The starting design was an antibody Fv modelled against a largely helical face of the ribonuclease P protein component from Pseudomonadota.

Target: MKMNSPGDFTRVFRQGKRTGGGGLTILSVENSVGHPRLGLAIAKKHLKLASQRNRVKRIIRESFRQHQSALSNIDIVVLSRPDISQRDSSQLWAALERHWLTVVAQWQTS

Starting design: VH: EVKLQQSGAELVKPGASVKLSCTASGFSISEFIMHWVKQRPGQGLEWIGRIFADDGDTKYDPKFQGKATITVDMYSNIAYLRLTSLTSEDTAVYYCGRFRISGKNTLWGAGTTVTVSS VL: DIELTQSPSSVPVTLGESVSISCRSSTSLSTSNGSSLLYWFLQRPGQSPQLLIYYASKLASGVSDRFSGSGSGTDFTLRISRVEAGDFGVYYCLQYSYNPTTFGSGTKLEIK

Folding the sequences together gives this model.
């Protein structure tokens, strides 16, 4: 499930709750569409080869797909950090797992 | 084959320390949250804590603060549980497990029995 | 800490019958944006735990559809249809929403 408009990205960037580390930053905000949506911002300046960026994007999308039942009603943007070039696939999976746990906690009702 | 191999049974004296190992085969522990769980004889499961292997980030149940230390060796693909200042209350089976909150690929070791006896 | 209270603590069951097991949380596990991080495990005698249900209601891979989970907030139920010999053991719920992670008190399913 994919974010489709620049306005959706702008809202997440302006209002989003943040978690960072492991080469990634995740921003999240509640949405009104009733299901989670994912946006990716994997910068060429952080990963020069298209194959590197595509592999990172595939890992993020697969991790999101596995966790989306816990993430409903939020829009999520995953951004690369400068140190992402130093992370292998196993490290990215671990970072995403930690970030999803943090995002779930950030939106937990009391 | 995907498995978690736990170290053998331990018979130790009160006041001593013990270090339990949990060796992963067929996957990298850095992809998962690694957990440790205690079960005293005839009793239920108690969560001790977990670790993210890639950066060493840990969380513990407050009951185990100062008692338990969870570490990893990513090169050997081993998770460790160190227990200190052992008492009879530490006599239990200790399980390690790999976990994702999505429930995918959850796996537990067979457990290590620790017996604290004078 | 979040307490998870399971009831009954023990239930005798005849093979082929259906049974329900309750898990009640001292604090709501609801989220505004997703399923509760509530899990069900079975521990058979002498074995390590086996995951049955995740996200309160999702069936784990390789687990029989005779198992189903339901509930939200503070009240969760595991249902076992047509109980088989391999279903006997102790059932635990686990919450992963709050630190520390906690297990339920356990429900022993035993042959009548």
């Amino acid at each position: 499930m994919k974010m489709n408009s620049p306005g959706d990205f702008t809202r997440v960037f302006r209002q989003g709750k943040r978690t960072g580390g492991g080469g990634l930053t995740i921003l999240s905000v509640e949405n009104s569409v009733g299901h989670p949506r994912l946006g990716l911002a994997i910068a060429k300046k952080h990963l020069k080869l298209a194959s590197q960026r595509n592999r990172v994007k595939r890992i993020i999308r697969e991790s999101f797909r596995q966790h989306q039942s816990a993430l409903s009603n939020i829009d999520i943007v995953v951004l690369s950090r400068p140190d992402i070039s130093q992370r292998d696939s196993s490290q990215l999976w671990a970072a995403l797992e930690r970030h999803w746990l943090t995002v779930v906690a950030q939106w937990q009702t009391s | 084959e995907v498995k978690l191999q736990q170290s053998g049974a331990e018979l130790v004296k009160p006041g001593a320390s013990v270090k339990l190992s949990c060796t992963a085969s067929g996957f990298s522990i850095s992809e998962f949250i690694m957990h440790w769980v205690k079960q005293r004889p005839g009793q239920g499961l108690e969560w001790i804590g977990r670790i993210f292997a890639d950066d060493g980030d840990t969380k513990y149940d407050p009951k185990f603060q100062g008692k338990a230390t969870i570490t990893v060796d990513m090169y050997s693909n081993i998770a460790y549980l160190r227990l200190t200042s052992l008492t009879s209350e530490d006599t239990a089976v200790y399980y390690c497990g790999r976990f994702r909150i999505s429930g995918k690929n959850t796996l537990w070791g067979a457990g290590t029995t620790v017996t604290v006896s004078s | 800490d979040i307490e998870l209270t399971q009831s009954p603590s023990s239930v005798p069951v005849t093979l082929g019958e259906s049974v329900s097991i309750s898990c009640r949380s001292s604090t709501s596990l609801s989220t505004s944006n997703g399923s509760s991080l509530l899990y069900w495990f079975l521990q058979r005698p002498g074995q390590s735990p086996q995951l049955l249900i995740y996200y309160a209601s999702k069936l784990a891979s390789g687990v029989s559809d005779r198992f189903s989970g339901s509930g939200s907030g503070t009240d969760f139920t595991l249902r076992i249809s047509r109980v088989e010999a391999g279903d006997f053991g102790v059932y635990y719920c686990l919450q992963y929403s709050y630190n520390p992670t906690t297990f339920g008190s356990g429900t022993k399913l035993e042959i009548k």

All structures and effects described here are computed predictions, unverified by experiment. Numbering is sequential along each chain. Binder residues carry a VH or VL label, and unlabelled residues are the target's.

In CDR-H3, VH Ile101 lay against His67, Trp100 and Leu101 and hydrogen-bonded through its backbone to Glu97, while VH Arg100 rested on Trp93 and Glu97. In CDR-H2, VH Asp54 and VH Asp55 formed salt bridges with Arg98. The VL loops covered Ser69, Ala70 and parts of the stretch from Leu101 to Thr109.

## Design 1

VH F52P and R100N were combined with VL S32R and S35L. VH Phe52 had contacted Glu97 and Arg98, VH Arg100 Trp93 and Glu97, and both CDR-L1 serines had only grazed the target. Next to the parent, this variant was predicted to bind far worse. It had no reliable pose, though removing two large side chains from around Glu97 may have mattered.

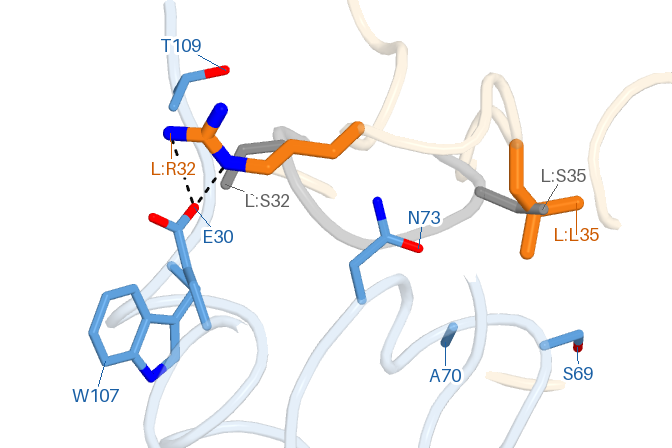
VL S32R and S35L near Ser69, Asn73 and Trp107, with old side chains gray, new ones orange and target residues blue. In every panel, a dashed line is a polar contact in that particular model; the description keeps to bonds found in a majority of the models.

## Design 2

VL T31Q, N33Q, S35L and K58L replaced polar residues that brushed Ser69 to Asn73 and Trp107 to Thr109. As a result, much predicted affinity was lost. The model could not place the binder confidently, so contacts offered no explanation.

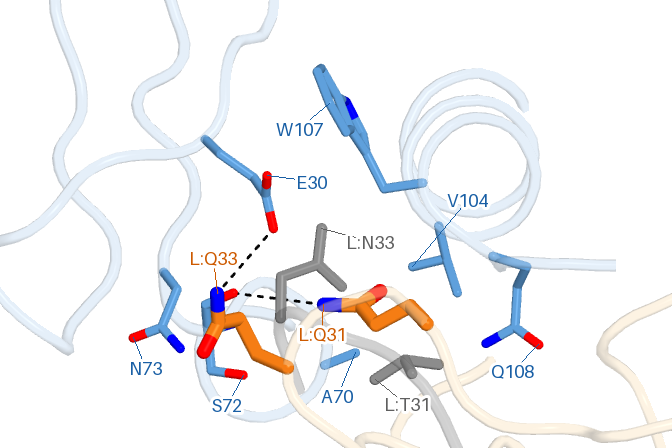
VL N33Q and T31Q near Ser72, Asn73 and Trp107.

## Design 3

VH S30D, at the edge of Ser90 and Ala94, accompanied VL Y96W, S97R and Y98S in CDR-L3. VL Tyr96 had rested on Leu101 and VL Tyr98 on Gln108, which VL Ser97 skimmed. On evaluation, this design was expected to bind far more weakly than the parent. No dependable pose emerged; replacing both contacting tyrosines was a plausible cause.

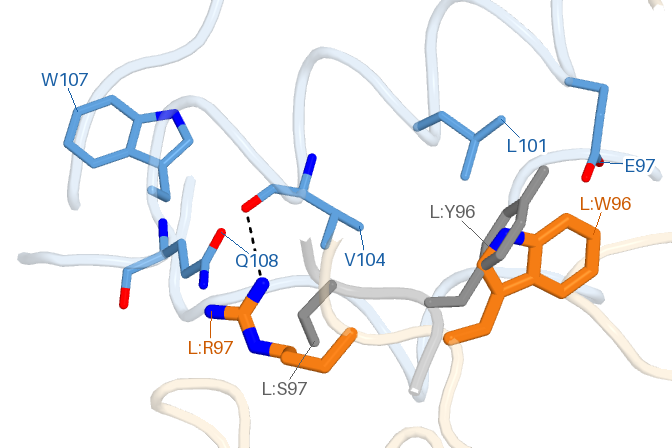
VL S97R and Y96W near Leu101 and Gln108.

## Design 4

VH D57Y and R100H came with VL S35F and Y98Q. VH Arg100 had covered Trp93 and Glu97, and VL Tyr98 Gln108; the other two made little or no contact. The computed verdict was much worsened binding. The pose was uncertain, but histidine, shorter and mostly neutral, may have suited Glu97 less well than arginine.

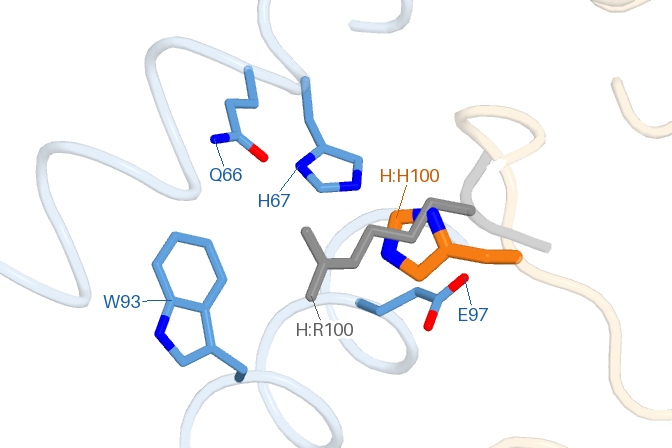
VH R100H near Trp93 and Glu97.

## Design 5

VH E31T joined VL T31M, G34L and L37W. VH Glu31 had hydrogen-bonded to Ser90 and touched Trp93, and VL Leu37 had met Val104; the other two were peripheral. Compared with the parent, the variant was modelled as binding far worse. No pose was trustworthy, and three enlarged side chains may have crowded CDR-L1.

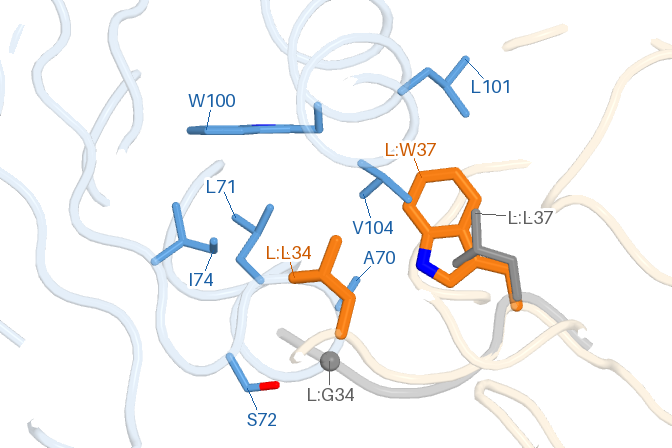
VL G34L and L37W near Ala70, Ser72 and Val104.

## Design 6

VH A53P, D57E and I101M were made with VL Y98L. The first two positions had no steady contact, VH Ile101 lay against His67, Trp100 and Leu101, and VL Tyr98 against Gln108. These substitutions brought a large gain in predicted affinity, and the design became the parent.

VH Met101 kept the isoleucine's contacts and also reached Val104, while VL Leu98 settled on Leu101 and Thr102. VH Glu57 just reached Arg98, and VH Pro53 stayed clear. Elsewhere, VL Asn33 gained a hydrogen bond to Glu30, VH Glu31 lost its bond to Ser90, and VH Phe52 left Glu97. Fuller coverage of the hydrophobic patch probably helped, although no substitution was tested alone.

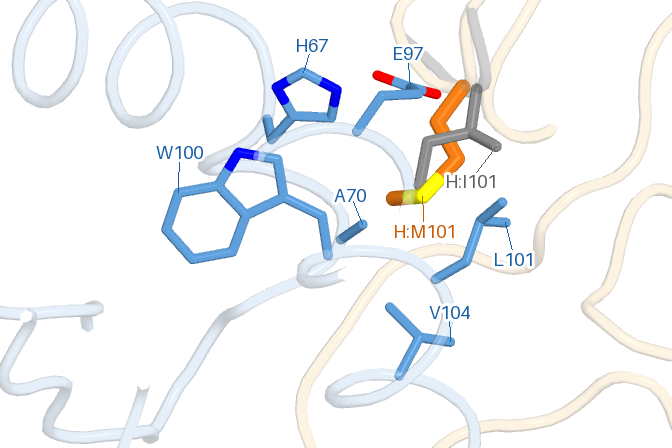
VH I101M near His67, Trp100, Leu101 and Val104.

## Design 7

VH D55G and E57I were paired with VL S30T and L98F. VH Asp55 had bridged to Arg98 with VH Glu57 nearby, VL Ser30 had skimmed Gln108 and Thr109, and VL Leu98 had sat on Leu101 and Thr102. When evaluated, the design was predicted to bind far more weakly than the parent. It lacked a reliable pose; removing two acids beside Arg98 was a likely contributor.

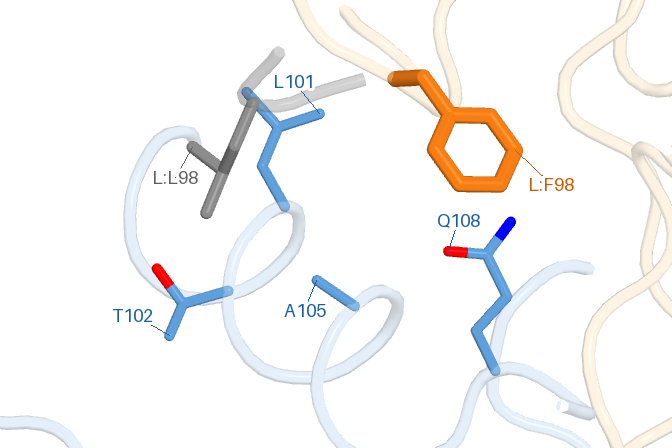
VL L98F, laid onto the parent's pose, near Leu101, Thr102 and Ala105.

## Design 8

VH R100E reversed the charge lying on Trp93 and Glu97. With it came VL G34R and S97Y, at marginal contacts, and VL L98A, which shortened the leucine on Leu101 and Thr102. The modelled verdict was worsened binding.

VH Glu100 lost Trp93 and put its negative charge close to Glu97, and VL Ala98 only brushed Gln108. VL Arg34 made no steady contact. Repulsion and lost packing probably outweighed new contacts such as those between VL Tyr97 and Gln108.

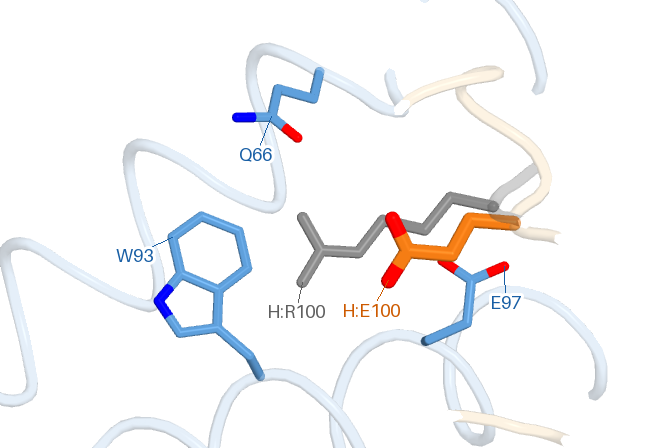
VH R100E near Gln66, Trp93 and Glu97.

## Design 9

VH S28N, F32V and S102D were combined with VL G34K. Only VH Ser102 had made firm contact, with Gln66 and His67. Next to the parent, predicted binding was far worse.

VH Asp102 scarcely reached that pair, and the other three new residues made no steady contact. VH Arg100 left Trp93 and Glu97 to hydrogen-bond with Gln66, suggesting that CDR-H3 had shifted unfavorably.

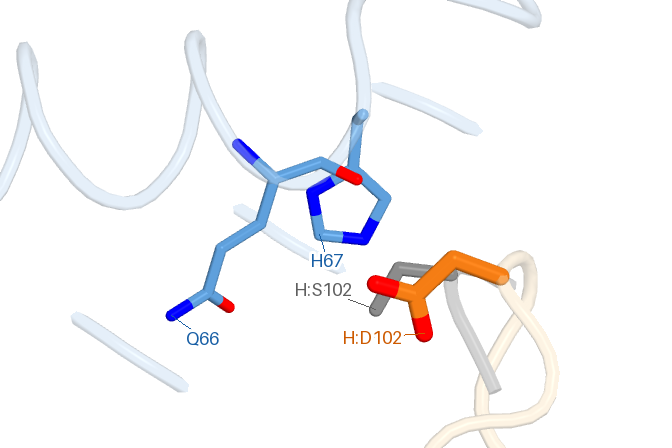
VH S102D near Gln66 and His67.

## Design 10

VH D55R and E57G replaced two acids facing Arg98, alongside VL T31I and N33D. VL Thr31 had grazed Val104, Gln108 and Thr109, and VL Asn33 had hydrogen-bonded to Glu30 and the Ser72 backbone. As a result, computed affinity fell sharply. No pose was dependable, but arginine near Arg98 and aspartate near Glu30 would each bring like charges together.

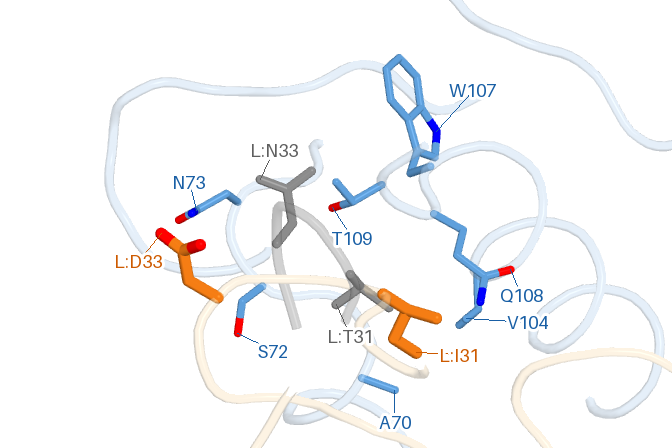
VL N33D and T31I, laid onto the parent's pose, near Ser72, Asn73 and Val104.

## Design 11

VH D54R and E57G came with VL S28D and S97V. VH Asp54 had formed a salt bridge with Arg98; the others had lightly touched Arg98, Gln108 and Leu101, respectively. Evaluation predicted far weaker binding than the parent's. The binder could not be placed reliably, perhaps because Arg98 had again lost acidic partners.

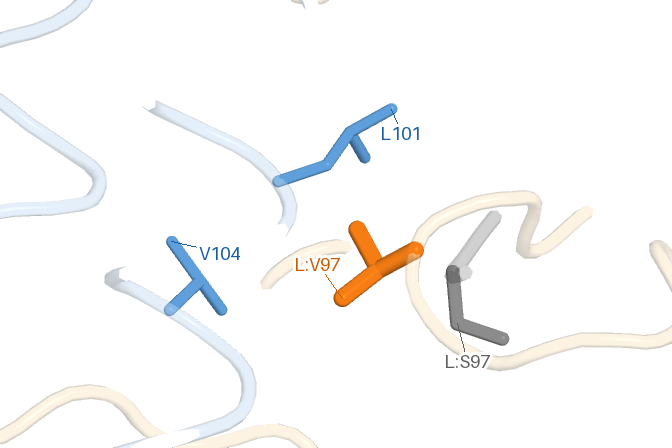
VL S97V, laid onto the parent's pose, near Leu101 and Val104.

## Design 12

VH K104I and N105G joined VL T31L and P100S. VH Lys104 had rested on Gln66, close to the like-charged Arg65, and VL Thr31 had grazed Val104, Gln108 and Thr109. The other two had no steady contact. The predicted verdict was improved binding, and this design became the parent.

VH Ile104 kept Gln66 without the charge, and VL Leu31 lay against Ala70 and Val104. VL Leu98 gained Ala105, while CDR-L1 gave up hydrogen bonds to Glu30 and the Ser72 and Trp107 backbones and gained one to the Ser69 backbone. Relieved repulsion and added hydrophobic contact were likely reasons, though their shares could not be separated.

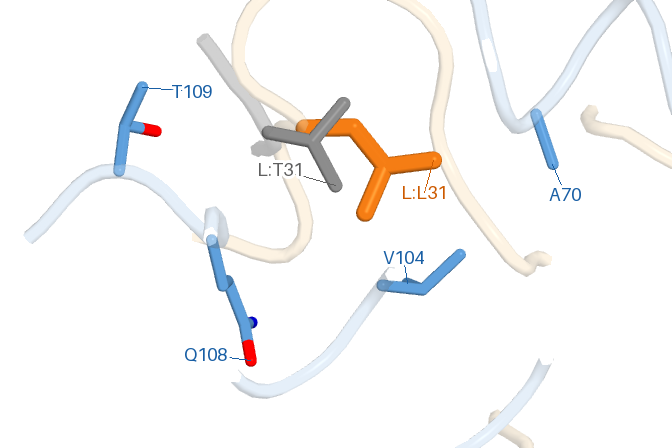
VL T31L near Ala70 and Val104.

## Design 13

VH S30F accompanied VL S32R, L37R and Y96K. VL Tyr96 had covered Leu101, VL Leu37 had skimmed Ala70 and Val104, and both serines were marginal contacts. Beside the parent, the variant was expected to bind far worse. Its pose was unresolved, but two new charges at the hydrophobic patch would probably be costly to bury.

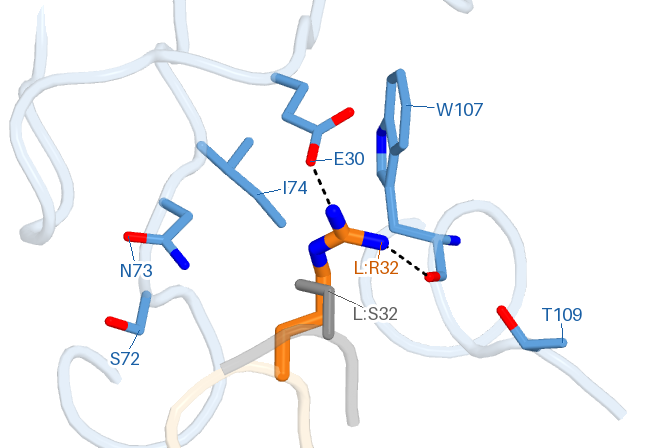
VL S32R near Glu30, Asn73 and Trp107.

## Design 14

VH F52Y, P53I and I104S changed the residues on Arg98, Ala94 and Gln66, respectively, and VL S32T enlarged a serine loosely touching Trp107 and Thr109. As a result, predicted affinity dropped steeply.

VH Tyr52 added Ala94 and Ala95, VH Ser104 hydrogen-bonded to Gln66, and VL Thr32 pressed against Trp107 and Thr109. However, VH Ile53 lost contact, VH Asp54 switched from Arg98 to Arg87, and VL Leu31 and VL Leu98 lost Val104 and Ala105. The binder may have shifted to a poorer fit.

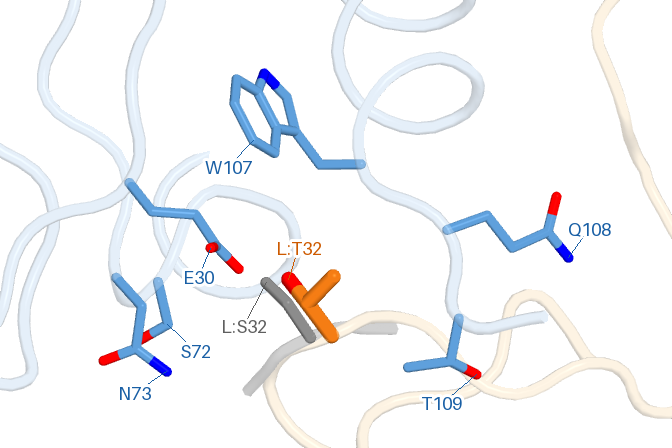
VL S32T near Trp107 and Thr109.

## Design 15

VH E31R and S102W were made with VL S32Y and K58H. VH Glu31 had contacted Ser90 and Trp93, and VH Ser102 Gln66 and His67; both VL residues were peripheral. Once evaluated, this design was predicted to bind far more weakly than the parent.

The replacements kept those contacts, and VL Tyr32 added a hydrogen bond to Glu30. Yet VH Arg100 left Trp93 and Glu97, and VH Met101 lost its backbone bond to Glu97. The bulky tryptophan or the new positive charge may have displaced CDR-H3.

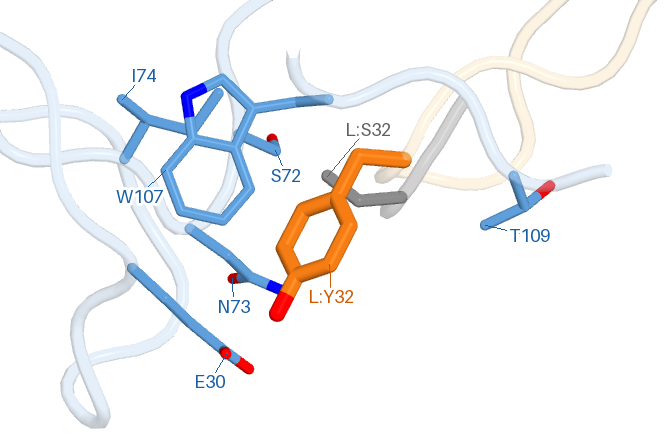
VL S32Y near Glu30, Asn73 and Trp107.

## What the predictions favored

Design 12 was the best overall, with far better predicted binding than the start. It carried VH A53P, D57E, I101M, K104I and N105G, and VL T31L, Y98L and P100S.

Final design: VH: EVKLQQSGAELVKPGASVKLSCTASGFSISEFIMHWVKQRPGQGLEWIGRIFPDDGETKYDPKFQGKATITVDMYSNIAYLRLTSLTSEDTAVYYCGRFRMSGIGTLWGAGTTVTVSS VL: DIELTQSPSSVPVTLGESVSISCRSSTSLSLSNGSSLLYWFLQRPGQSPQLLIYYASKLASGVSDRFSGSGSGTDFTLRISRVEAGDFGVYYCLQYSLNSTTFGSGTKLEIK

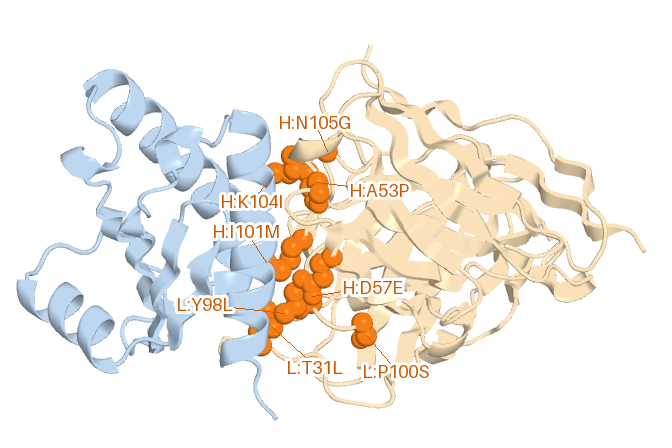
The final complex, with the target pale blue, the binder pale orange and side chains that differ from the start as orange spheres.

Because substitutions always came in groups, preferences at single positions remained inferences. The predictions favored aliphatic side chains over the patch of Ala70, Trp100, Leu101, Val104 and Ala105, supplied by VH Met101, VL Leu31 and VL Leu98, with aromatic VL Tyr96 alongside. They favored acids around Arg98, where VH Asp54, VH Asp55 and VH Glu57 all ended in salt bridges. They also favored VH Arg100 on Trp93 and Glu97, a small neutral VH Ser102, an uncharged VH Ile104 by Gln66, and a neutral, polar VL Asn33 at Ser69 and Ser72.

The changes to avoid were removing or reversing the CDR-H2 acids, replacing VH Arg100, adding charge at the hydrophobic patch, and drawing CDR-H3 away from Glu97. In the models, new contacts at the rim did not make up for losses at these central positions.